# Shaping an antibody interface against a YgiT-type zinc finger protein

The target is a bacterial YgiT-type zinc finger domain-containing protein. The site spans strands, loops and a helical stretch, mixing hydrophobic patches with acidic side chains. The binder is an antibody Fv.

Target sequence: MFRCHVCGKAESREERISEVFDIDGRPVQVEQIPATVCLHCGEAVFSRDTTERVRRMVHGEAKPIKSIQMDVFAYR

Starting design: VH: QVQLQESGPGLVKPSQTLSLTCSFSGFSFDNLGVIVGWIRQPSGKGLEWLAHIRLWSRNVYNPSLKSRLTISKDTSKNQVSLKITSVTAADTAVYFCAHAIYRFKAFAYWGQGTLVTVSS VL: DIQMTQSTSSLSASVGDRVTITCRASQSISNYLNWYQQKPGKAVKLLIYYASRLQSGVPSRFSGSGSGTDYTLTISSLQQEDFATYFCQQGYSSLSTFGQGTKLEIK

Folding the sequences together gives this model.
Amino acid sequence: MFRCHVCGKAESREERISEVFDIDGRPVQVEQIPATVCLHCGEAVFSRDTTERVRRMVHGEAKPIKSIQMDVFAYR
Amino acid sequence: QVQLQESGPGLVKPSQTLSLTCSFSGFSFDNLGVIVGWIRQPSGKGLEWLAHIRLWSRNVYNPSLKSRLTISKDTSKNQVSLKITSVTAADTAVYFCAHAIYRFKAFAYWGQGTLVTVSS
Amino acid sequence: DIQMTQSTSSLSASVGDRVTITCRASQSISNYLNWYQQKPGKAVKLLIYYASRLQSGVPSRFSGSGSGTDYTLTISSLQQEDFATYFCQQGYSSLSTFGQGTKLEIK
């Protein structure tokens, strides 16, 4: 049963949240992370299992669905 | 019950490194949504945000102090630390740690603060 | 950096007055504006988040409004315990910034 640790309210919505993480300068985007979001204050709670799964992804213990290239320019 | 408490040295000499620790309860980094920040307040002055930390994200620092600041975490101890190198009298302040709401980055819970004085 | 300006540093008022405190951002912050109360020797307290939402445990005489760059905190009927310093803060960018504060003093 959800109870927000910030505001104490019980009203929440299940959401899928995308975040860009950074591991030693290496960006990793993880899409559609399940979270419980408090409808009153907007605090997001990711379960311990979800957090552990994301840990494996951002530390290279899972296969990405795609990779993207980024152009780097030097100012002249 | 969300609670945060700062601990620090009280007195630091100029040019030394100031080290602060925030111990908290009621939340932990087994939730990747957790955000903890540091804010300071010199006597009679306003609030100055210093840094915040999240899991697996680049730490964020106040640009005016960035070269002197290091924020870190110890997830097993529910602690966040801040170091400020090469301190001067301008670093004398009350130092707060606080928990920020994920969506709005509003600091919902604050510690009571710890006074740090930089004096020779 | 997004600069937050509270144009009034100090304000005198009497119990029962309606008080308005203003805050201006240097660029639009899309209602990511939060208000805090600080009394001497006390912990900082969040009052309002997301421009107009009241934090749990905050009396209903406090309200927030505004949009874009201009935001206000209103106390509809000032109480003795409301004499404090009030800060605005933007949560829009990754670099959080506070206004300089408005001290509300007893007249």

All structures are computer models, and every effect on binding is predicted from them rather than measured. Antibody residues are marked HC (heavy chain) or LC (light chain) and numbered sequentially along each chain; unmarked residues belong to the target. Each mutant is built on and compared with the baseline, the best design so far.

## HC Arg54→Leu, Ser57→Asn and Arg103→Lys

HC Arg54 and HC Arg103 form salt bridges with Glu19 and Glu15, respectively, while HC Ser57 grazes Val20 through Asp22. The mutant is predicted to be deleterious. Both bridges vanish, a likely cause, and HC Asn57 finds no lasting partner. HC Lys103 keeps the positive charge yet touches only Gly42.

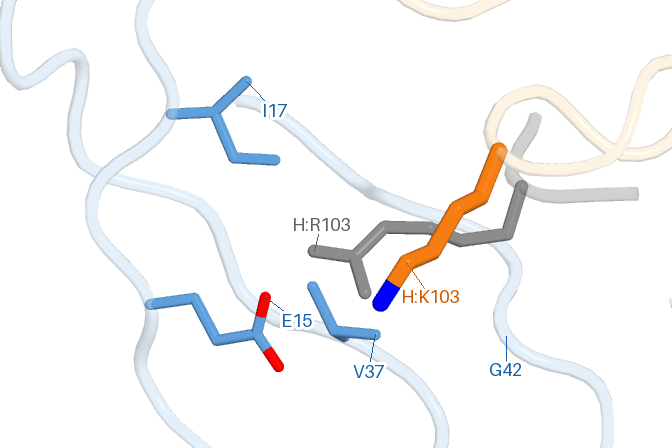
HC Arg103→Lys near Glu15 and Gly42, with the old side chain gray, the new one orange and target residues blue. Each close-up shows one of several predicted models, with close polar atoms joined by dashes; the text counts only contacts that most of the models share.

## HC Arg54→His, Ile101→Asn and Phe104→Tyr

HC Arg54 pairs with Glu19, HC Ile101 lies against Val6 and Cys41 through Glu43, and HC Phe104 covers Cys41 and Gly42. The modelled interaction gets much weaker. No reliable arrangement emerges to inspect, though polar asparagine may suit the hydrophobic patch poorly.

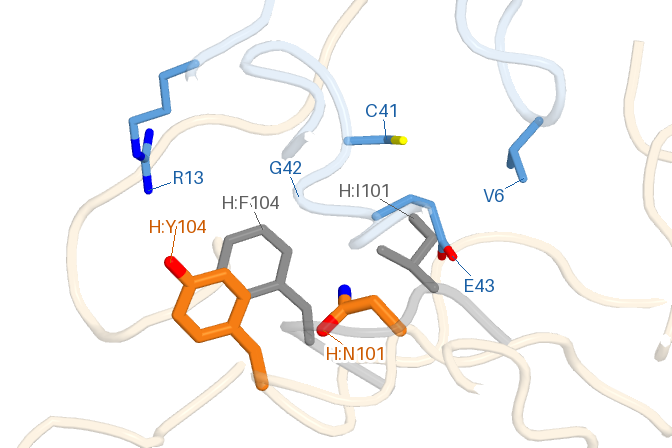
HC Ile101→Asn and Phe104→Tyr near Val6, Cys41 and Gly42.

## HC Trp56→Asp, Arg58→Ala and Ala100→Ile

HC Trp56 nestles against Phe21, Ile23 and the helix from Thr51 to His59. HC Arg58 pairs with Asp22, and HC Ala100 skims Glu43. This mutant comes out far behind in the prediction. Its placement is uncertain, but exchanging a broad aromatic ring for a small charged group is a plausible cause.

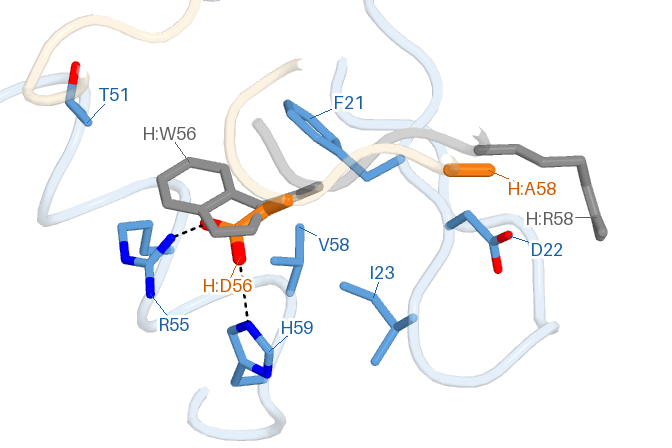
HC Trp56→Asp and Arg58→Ala near Phe21, Asp22 and Val58.

## HC Arg103→Ser and Tyr109→Gln; LC Tyr49→Phe

HC Arg103 pairs with Glu15, while HC Tyr109 and LC Tyr49 hydrogen-bond to the backbones of Val6 and His40, respectively. The combination is predicted to be neutral, and the baseline stands. HC Gln109 preserves the Val6 bond, but LC Phe49 touches only Cys41. New backbone partners, Gly42 for HC Ser103 and Cys7 for LC Ser56, may offset the losses.

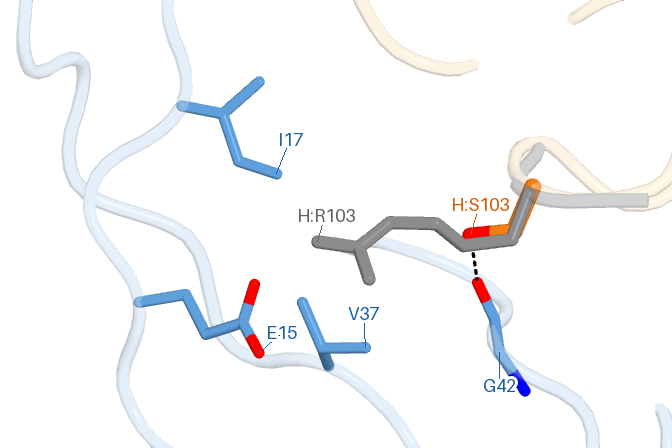
HC Arg103→Ser near Glu15 and Gly42.

## HC Asn31→Tyr, Leu55→Gly and Arg58→Ser

HC Asn31 hydrogen-bonds to the Phe46 backbone, HC Leu55 brushes Phe21 and Thr51, and HC Arg58 pairs with Asp22. The mutant is predicted to be strongly deleterious. Its contacts cannot be assigned reliably; lost polar bonds or a loop loosened by glycine could contribute.

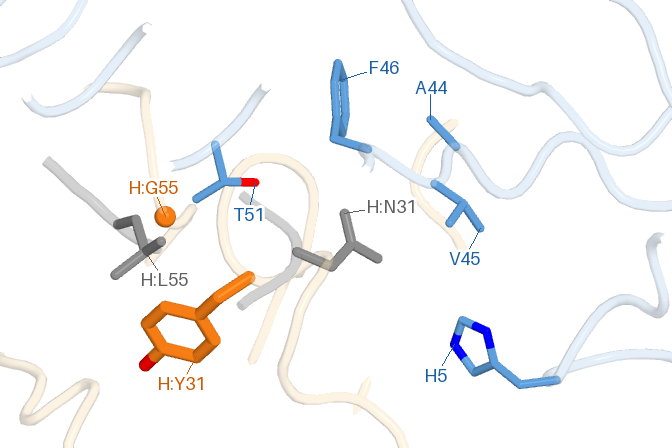
HC Asn31→Tyr and Leu55→Gly near Val45, Phe46 and Thr51.

## HC Arg58→Ala and Arg103→Leu

These arginines form salt bridges with Asp22 and Glu15, respectively. The modelled interaction gets weaker. HC Ala58 still touches Asp22 and HC Leu103 touches Gly42, but HC Tyr102 loses Ile17. Giving up both bridges with little compensation probably explains the decline.

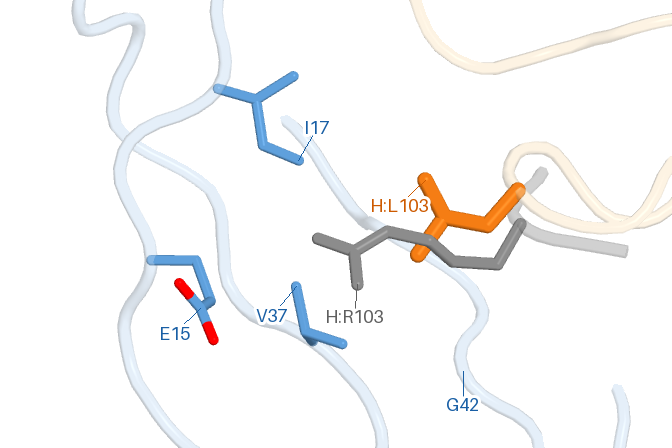
HC Arg103→Leu near Glu15, Ile17 and Gly42.

## HC Arg54→His and Arg58→Tyr

Here the arginines face Glu19 and Asp22 along an acidic strand. The mutant falls far behind in the prediction and has no dependable placement. Tyrosine and mostly uncharged histidine presumably complement those carboxylates less well.

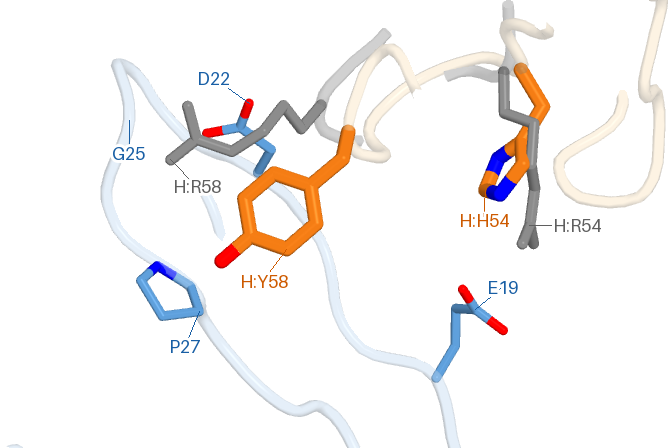
HC Arg54→His and Arg58→Tyr near Glu19 and Asp22.

## HC Asp30→Ser, Ser57→His and Arg103→Tyr

HC Asp30 pairs with Arg48 and HC Arg103 with Glu15, while HC Ser57 only grazes the strand. The mutant is predicted to be beneficial and becomes the baseline. HC Ser30 still touches Arg48. HC His57 hydrogen-bonds to Glu19 and rests against Phe21, and HC Tyr103 bonds to Glu15 and the Gly42 backbone while reaching Val37. Rings that combine packing with hydrogen bonding may outweigh the lost bridges, though no substitution can be credited alone.

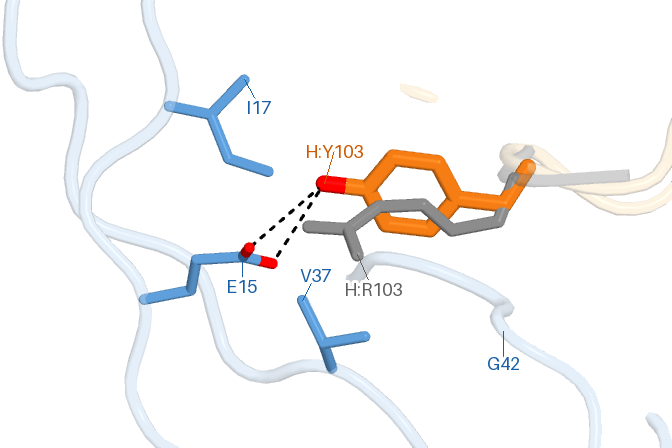
HC Arg103→Tyr near Glu15, Val37 and Gly42.

## HC Tyr102→Arg and Phe104→Trp; LC Tyr49→Ser

HC Tyr102 lies across Ile17, Glu43, Ala44 and Phe46 and hydrogen-bonds to Glu19. HC Phe104 and LC Tyr49 cover the loop around Cys41. The modelled interaction weakens. HC Arg102 gains a Glu19 salt bridge but loses Glu43 and Phe46, LC Ser49 disengages, and HC Trp104 keeps the old contacts. The added charge apparently cannot repay the lost packing.

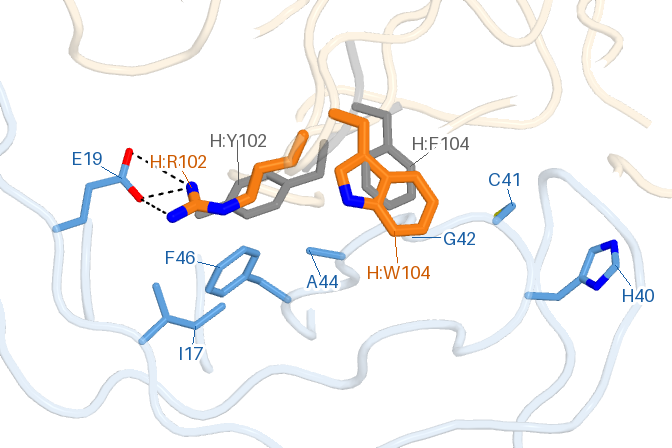
HC Tyr102→Arg and Phe104→Trp near Glu19, Cys41 and Phe46.

## HC Ser30→Gly, Tyr102→Thr and Tyr109→His

HC Ser30 meets Arg48 and Thr51, HC Tyr102 spans the Ile17 and Phe46 patch, and HC Tyr109 holds Val6. The prediction is strongly deleterious. Without a trustworthy structure the cause stays open, although threonine is probably too short to replace the ring.

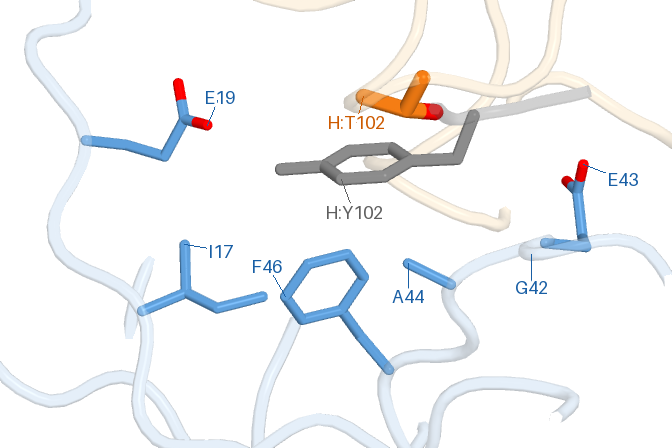
HC Tyr102→Thr near Ile17, Glu19 and Phe46.

## HC Trp56→Asp and Tyr102→Ser

HC Trp56 sits between Phe21 and the helix, and HC Tyr102 covers Ile17, Ala44 and Phe46. The modelled interaction gets far weaker, and the complex is poorly defined. Small polar replacements likely leave both hydrophobic surfaces uncovered.

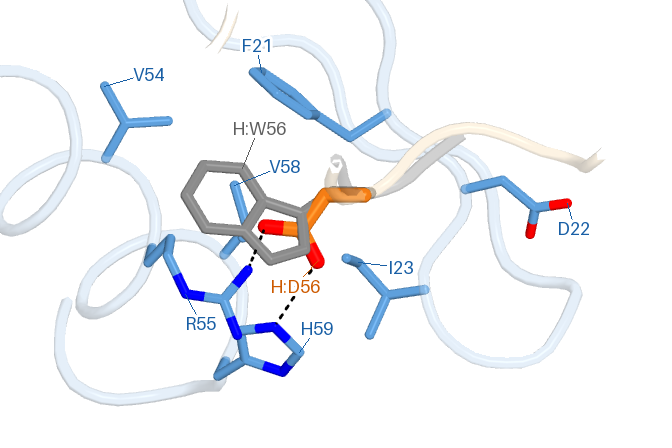
HC Trp56→Asp near Phe21, Val54 and Val58.

## HC Ser30→Thr and Asn31→Tyr; LC Ser56→Tyr

The HC Ser30 backbone bonds to Thr51, HC Asn31 bonds to the Ala44 and Phe46 backbones, and LC Ser56 touches Cys7. The mutant comes out behind in the prediction. LC Tyr56 retains Cys7, but HC Thr30 makes only glancing contact and HC Tyr31 shifts to Ser47 and Arg48. The missing hydrogen bonds are the likely cost.

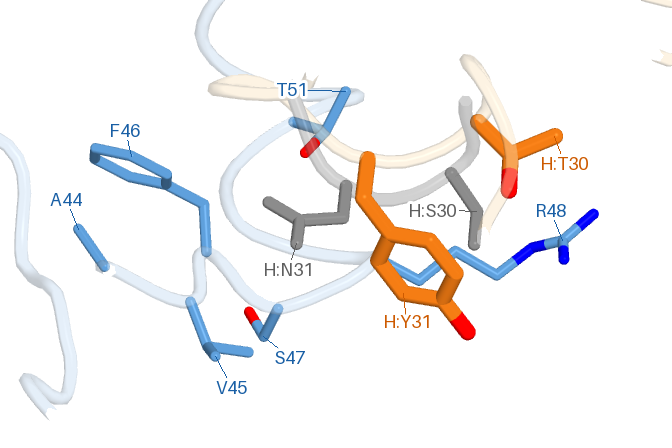
HC Ser30→Thr and Asn31→Tyr near Phe46, Arg48 and Thr51.

## HC Arg58→Ala; LC Ser96→Phe

HC Arg58 pairs with Asp22, whereas LC Ser96 has no persistent target partner. The modelled interaction gets stronger, and both substitutions enter the baseline. HC Ala58 touches Asp22 without a bridge, and LC Phe96 remains unengaged. HC His57 and HC Tyr103 add packing against their glutamates, but the contacts do not clearly explain the gain.

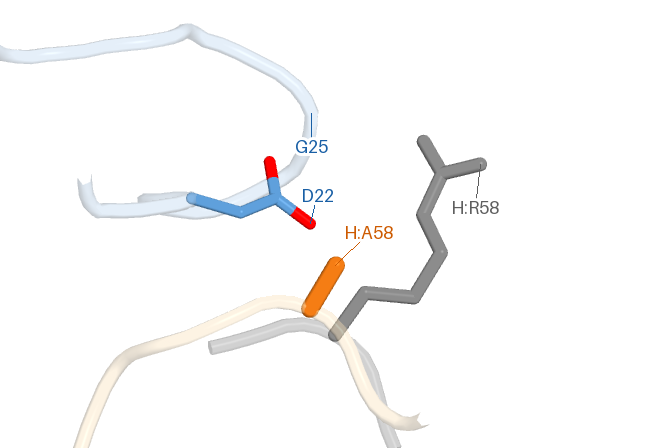
HC Arg58→Ala near Asp22 and Gly25.

## HC His57→Val, Tyr103→Leu and Phe104→Tyr

HC His57 and HC Tyr103 hydrogen-bond to Glu19 and Glu15, respectively, and HC Phe104 covers Cys41 and Gly42. The mutant is predicted to be strongly deleterious. HC Tyr104 preserves its contacts, but HC Val57 keeps only Phe21 and HC Leu103 only Gly42. Aliphatic side chains cannot hydrogen-bond to glutamate, which probably accounts for much of the loss.

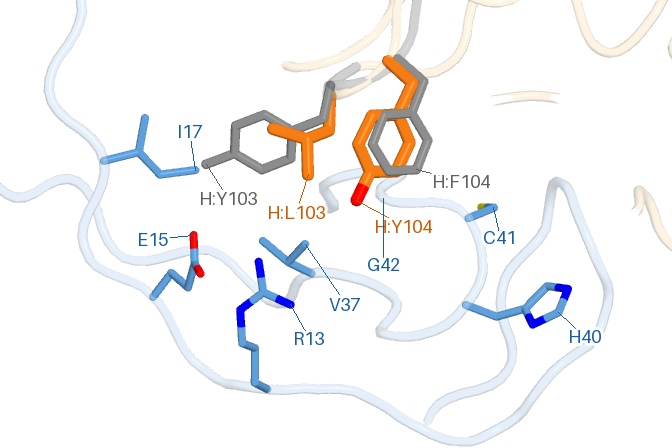
HC Tyr103→Leu and Phe104→Tyr near Glu15, Val37 and Cys41.

## HC Ala58→Asp, Phe104→Met and Tyr109→Gly

HC Ala58 touches Asp22, HC Phe104 covers Cys41 and Gly42, and HC Tyr109 holds Val6. The prediction puts this mutant behind. HC Asp58 brings a negative charge beside Asp22, HC Met104 scarcely reaches Cys41, and HC Gly109 releases Val6. Repulsion and lost packing may both matter.

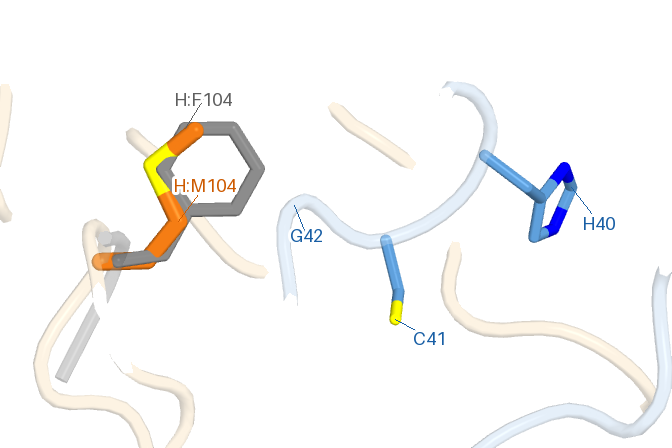
HC Phe104→Met near His40, Cys41 and Gly42.

## HC Ala100→Ile and Phe104→Leu; LC Gln55→His

HC Ala100 skims Glu43, HC Phe104 covers Cys41 and Gly42, and LC Gln55 brushes Val6 and Cys7. The mutant comes out ahead in the prediction and becomes the baseline. HC Ile100 remains peripheral, HC Leu104 keeps Cys41, and LC His55 settles against Val6 and Cys7. HC His99 also gains Val6, so fuller coverage of that loop may help, though the individual contributions are unresolved.

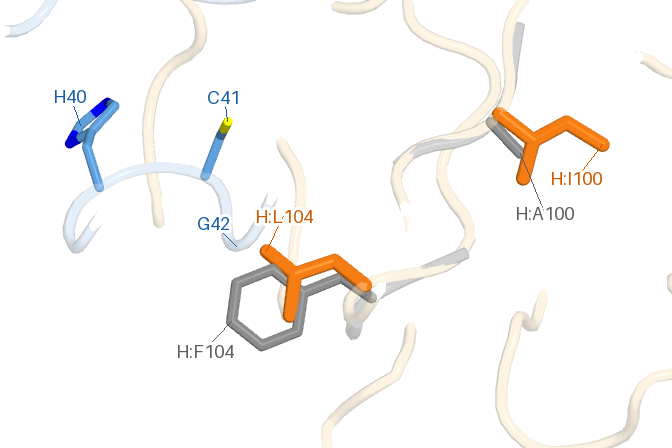
HC Ala100→Ile and Phe104→Leu with His40, Cys41 and Gly42.

## HC Ala58→Leu and Tyr102→Phe; LC Leu54→Asp

HC Ala58 now only grazes Asp22, HC Tyr102 bonds to Glu19 from its hydrophobic patch, and the LC Leu54 backbone bonds to His40. The mutant is predicted to be neutral and is not carried forward. HC Leu58 rests against Asp22, and LC Asp54 keeps the backbone bond. HC Phe102 loses Glu19 but retains the packing, suggesting that the ring matters more than its hydroxyl.

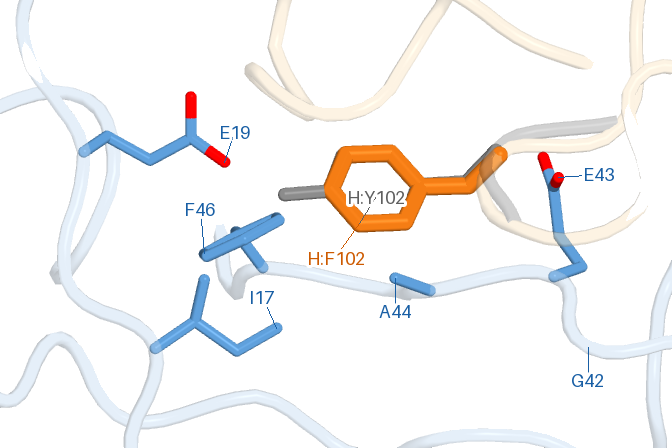
HC Tyr102→Phe near Ile17, Glu19 and Phe46.

## What this target wants from a binder

The best design carries HC Asp30→Ser, Ser57→His, Arg58→Ala, Ala100→Ile, Arg103→Tyr and Phe104→Leu, plus LC Gln55→His and Ser96→Phe. It comes out far ahead of the start in the prediction, with a confidently modelled interface.

Final design: VH: QVQLQESGPGLVKPSQTLSLTCSFSGFSFSNLGVIVGWIRQPSGKGLEWLAHIRLWHANVYNPSLKSRLTISKDTSKNQVSLKITSVTAADTAVYFCAHIIYYLKAFAYWGQGTLVTVSS VL: DIQMTQSTSSLSASVGDRVTITCRASQSISNYLNWYQQKPGKAVKLLIYYASRLHSGVPSRFSGSGSGTDYTLTISSLQQEDFATYFCQQGYSSLFTFGQGTKLEIK

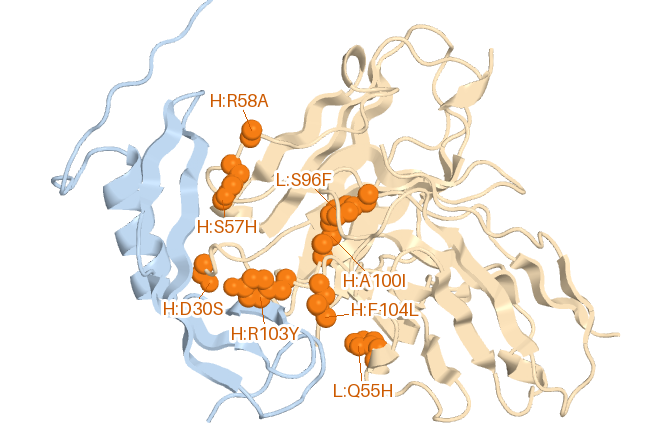
The whole final complex, with the target pale blue, the binder pale orange and side chains that differ from the start as orange spheres.

Because substitutions come in groups, preferences at single positions are inferences. The predictions favor large aromatic anchors: HC Trp56 between Phe21 and the helix, and tyrosine or phenylalanine at HC position 102. Around them, they favor hydrogen-bond donors, with HC Arg54 and HC His57 facing Glu19, HC Tyr103 facing Glu15, and compact HC Asn31 meeting the target backbone. HC Ile101, HC Leu104, HC Tyr109, LC Tyr49 and LC His55 supply packing over the loops around Val6 and Cys41.

Salt bridges to Glu15, Asp22 and Arg48 appear dispensable in suitable combinations. The predictions disfavor combinations that shrink the aromatic anchors, leave the glutamates facing aliphatic groups, put a bulky ring at HC position 31, or set a negative charge beside Asp22.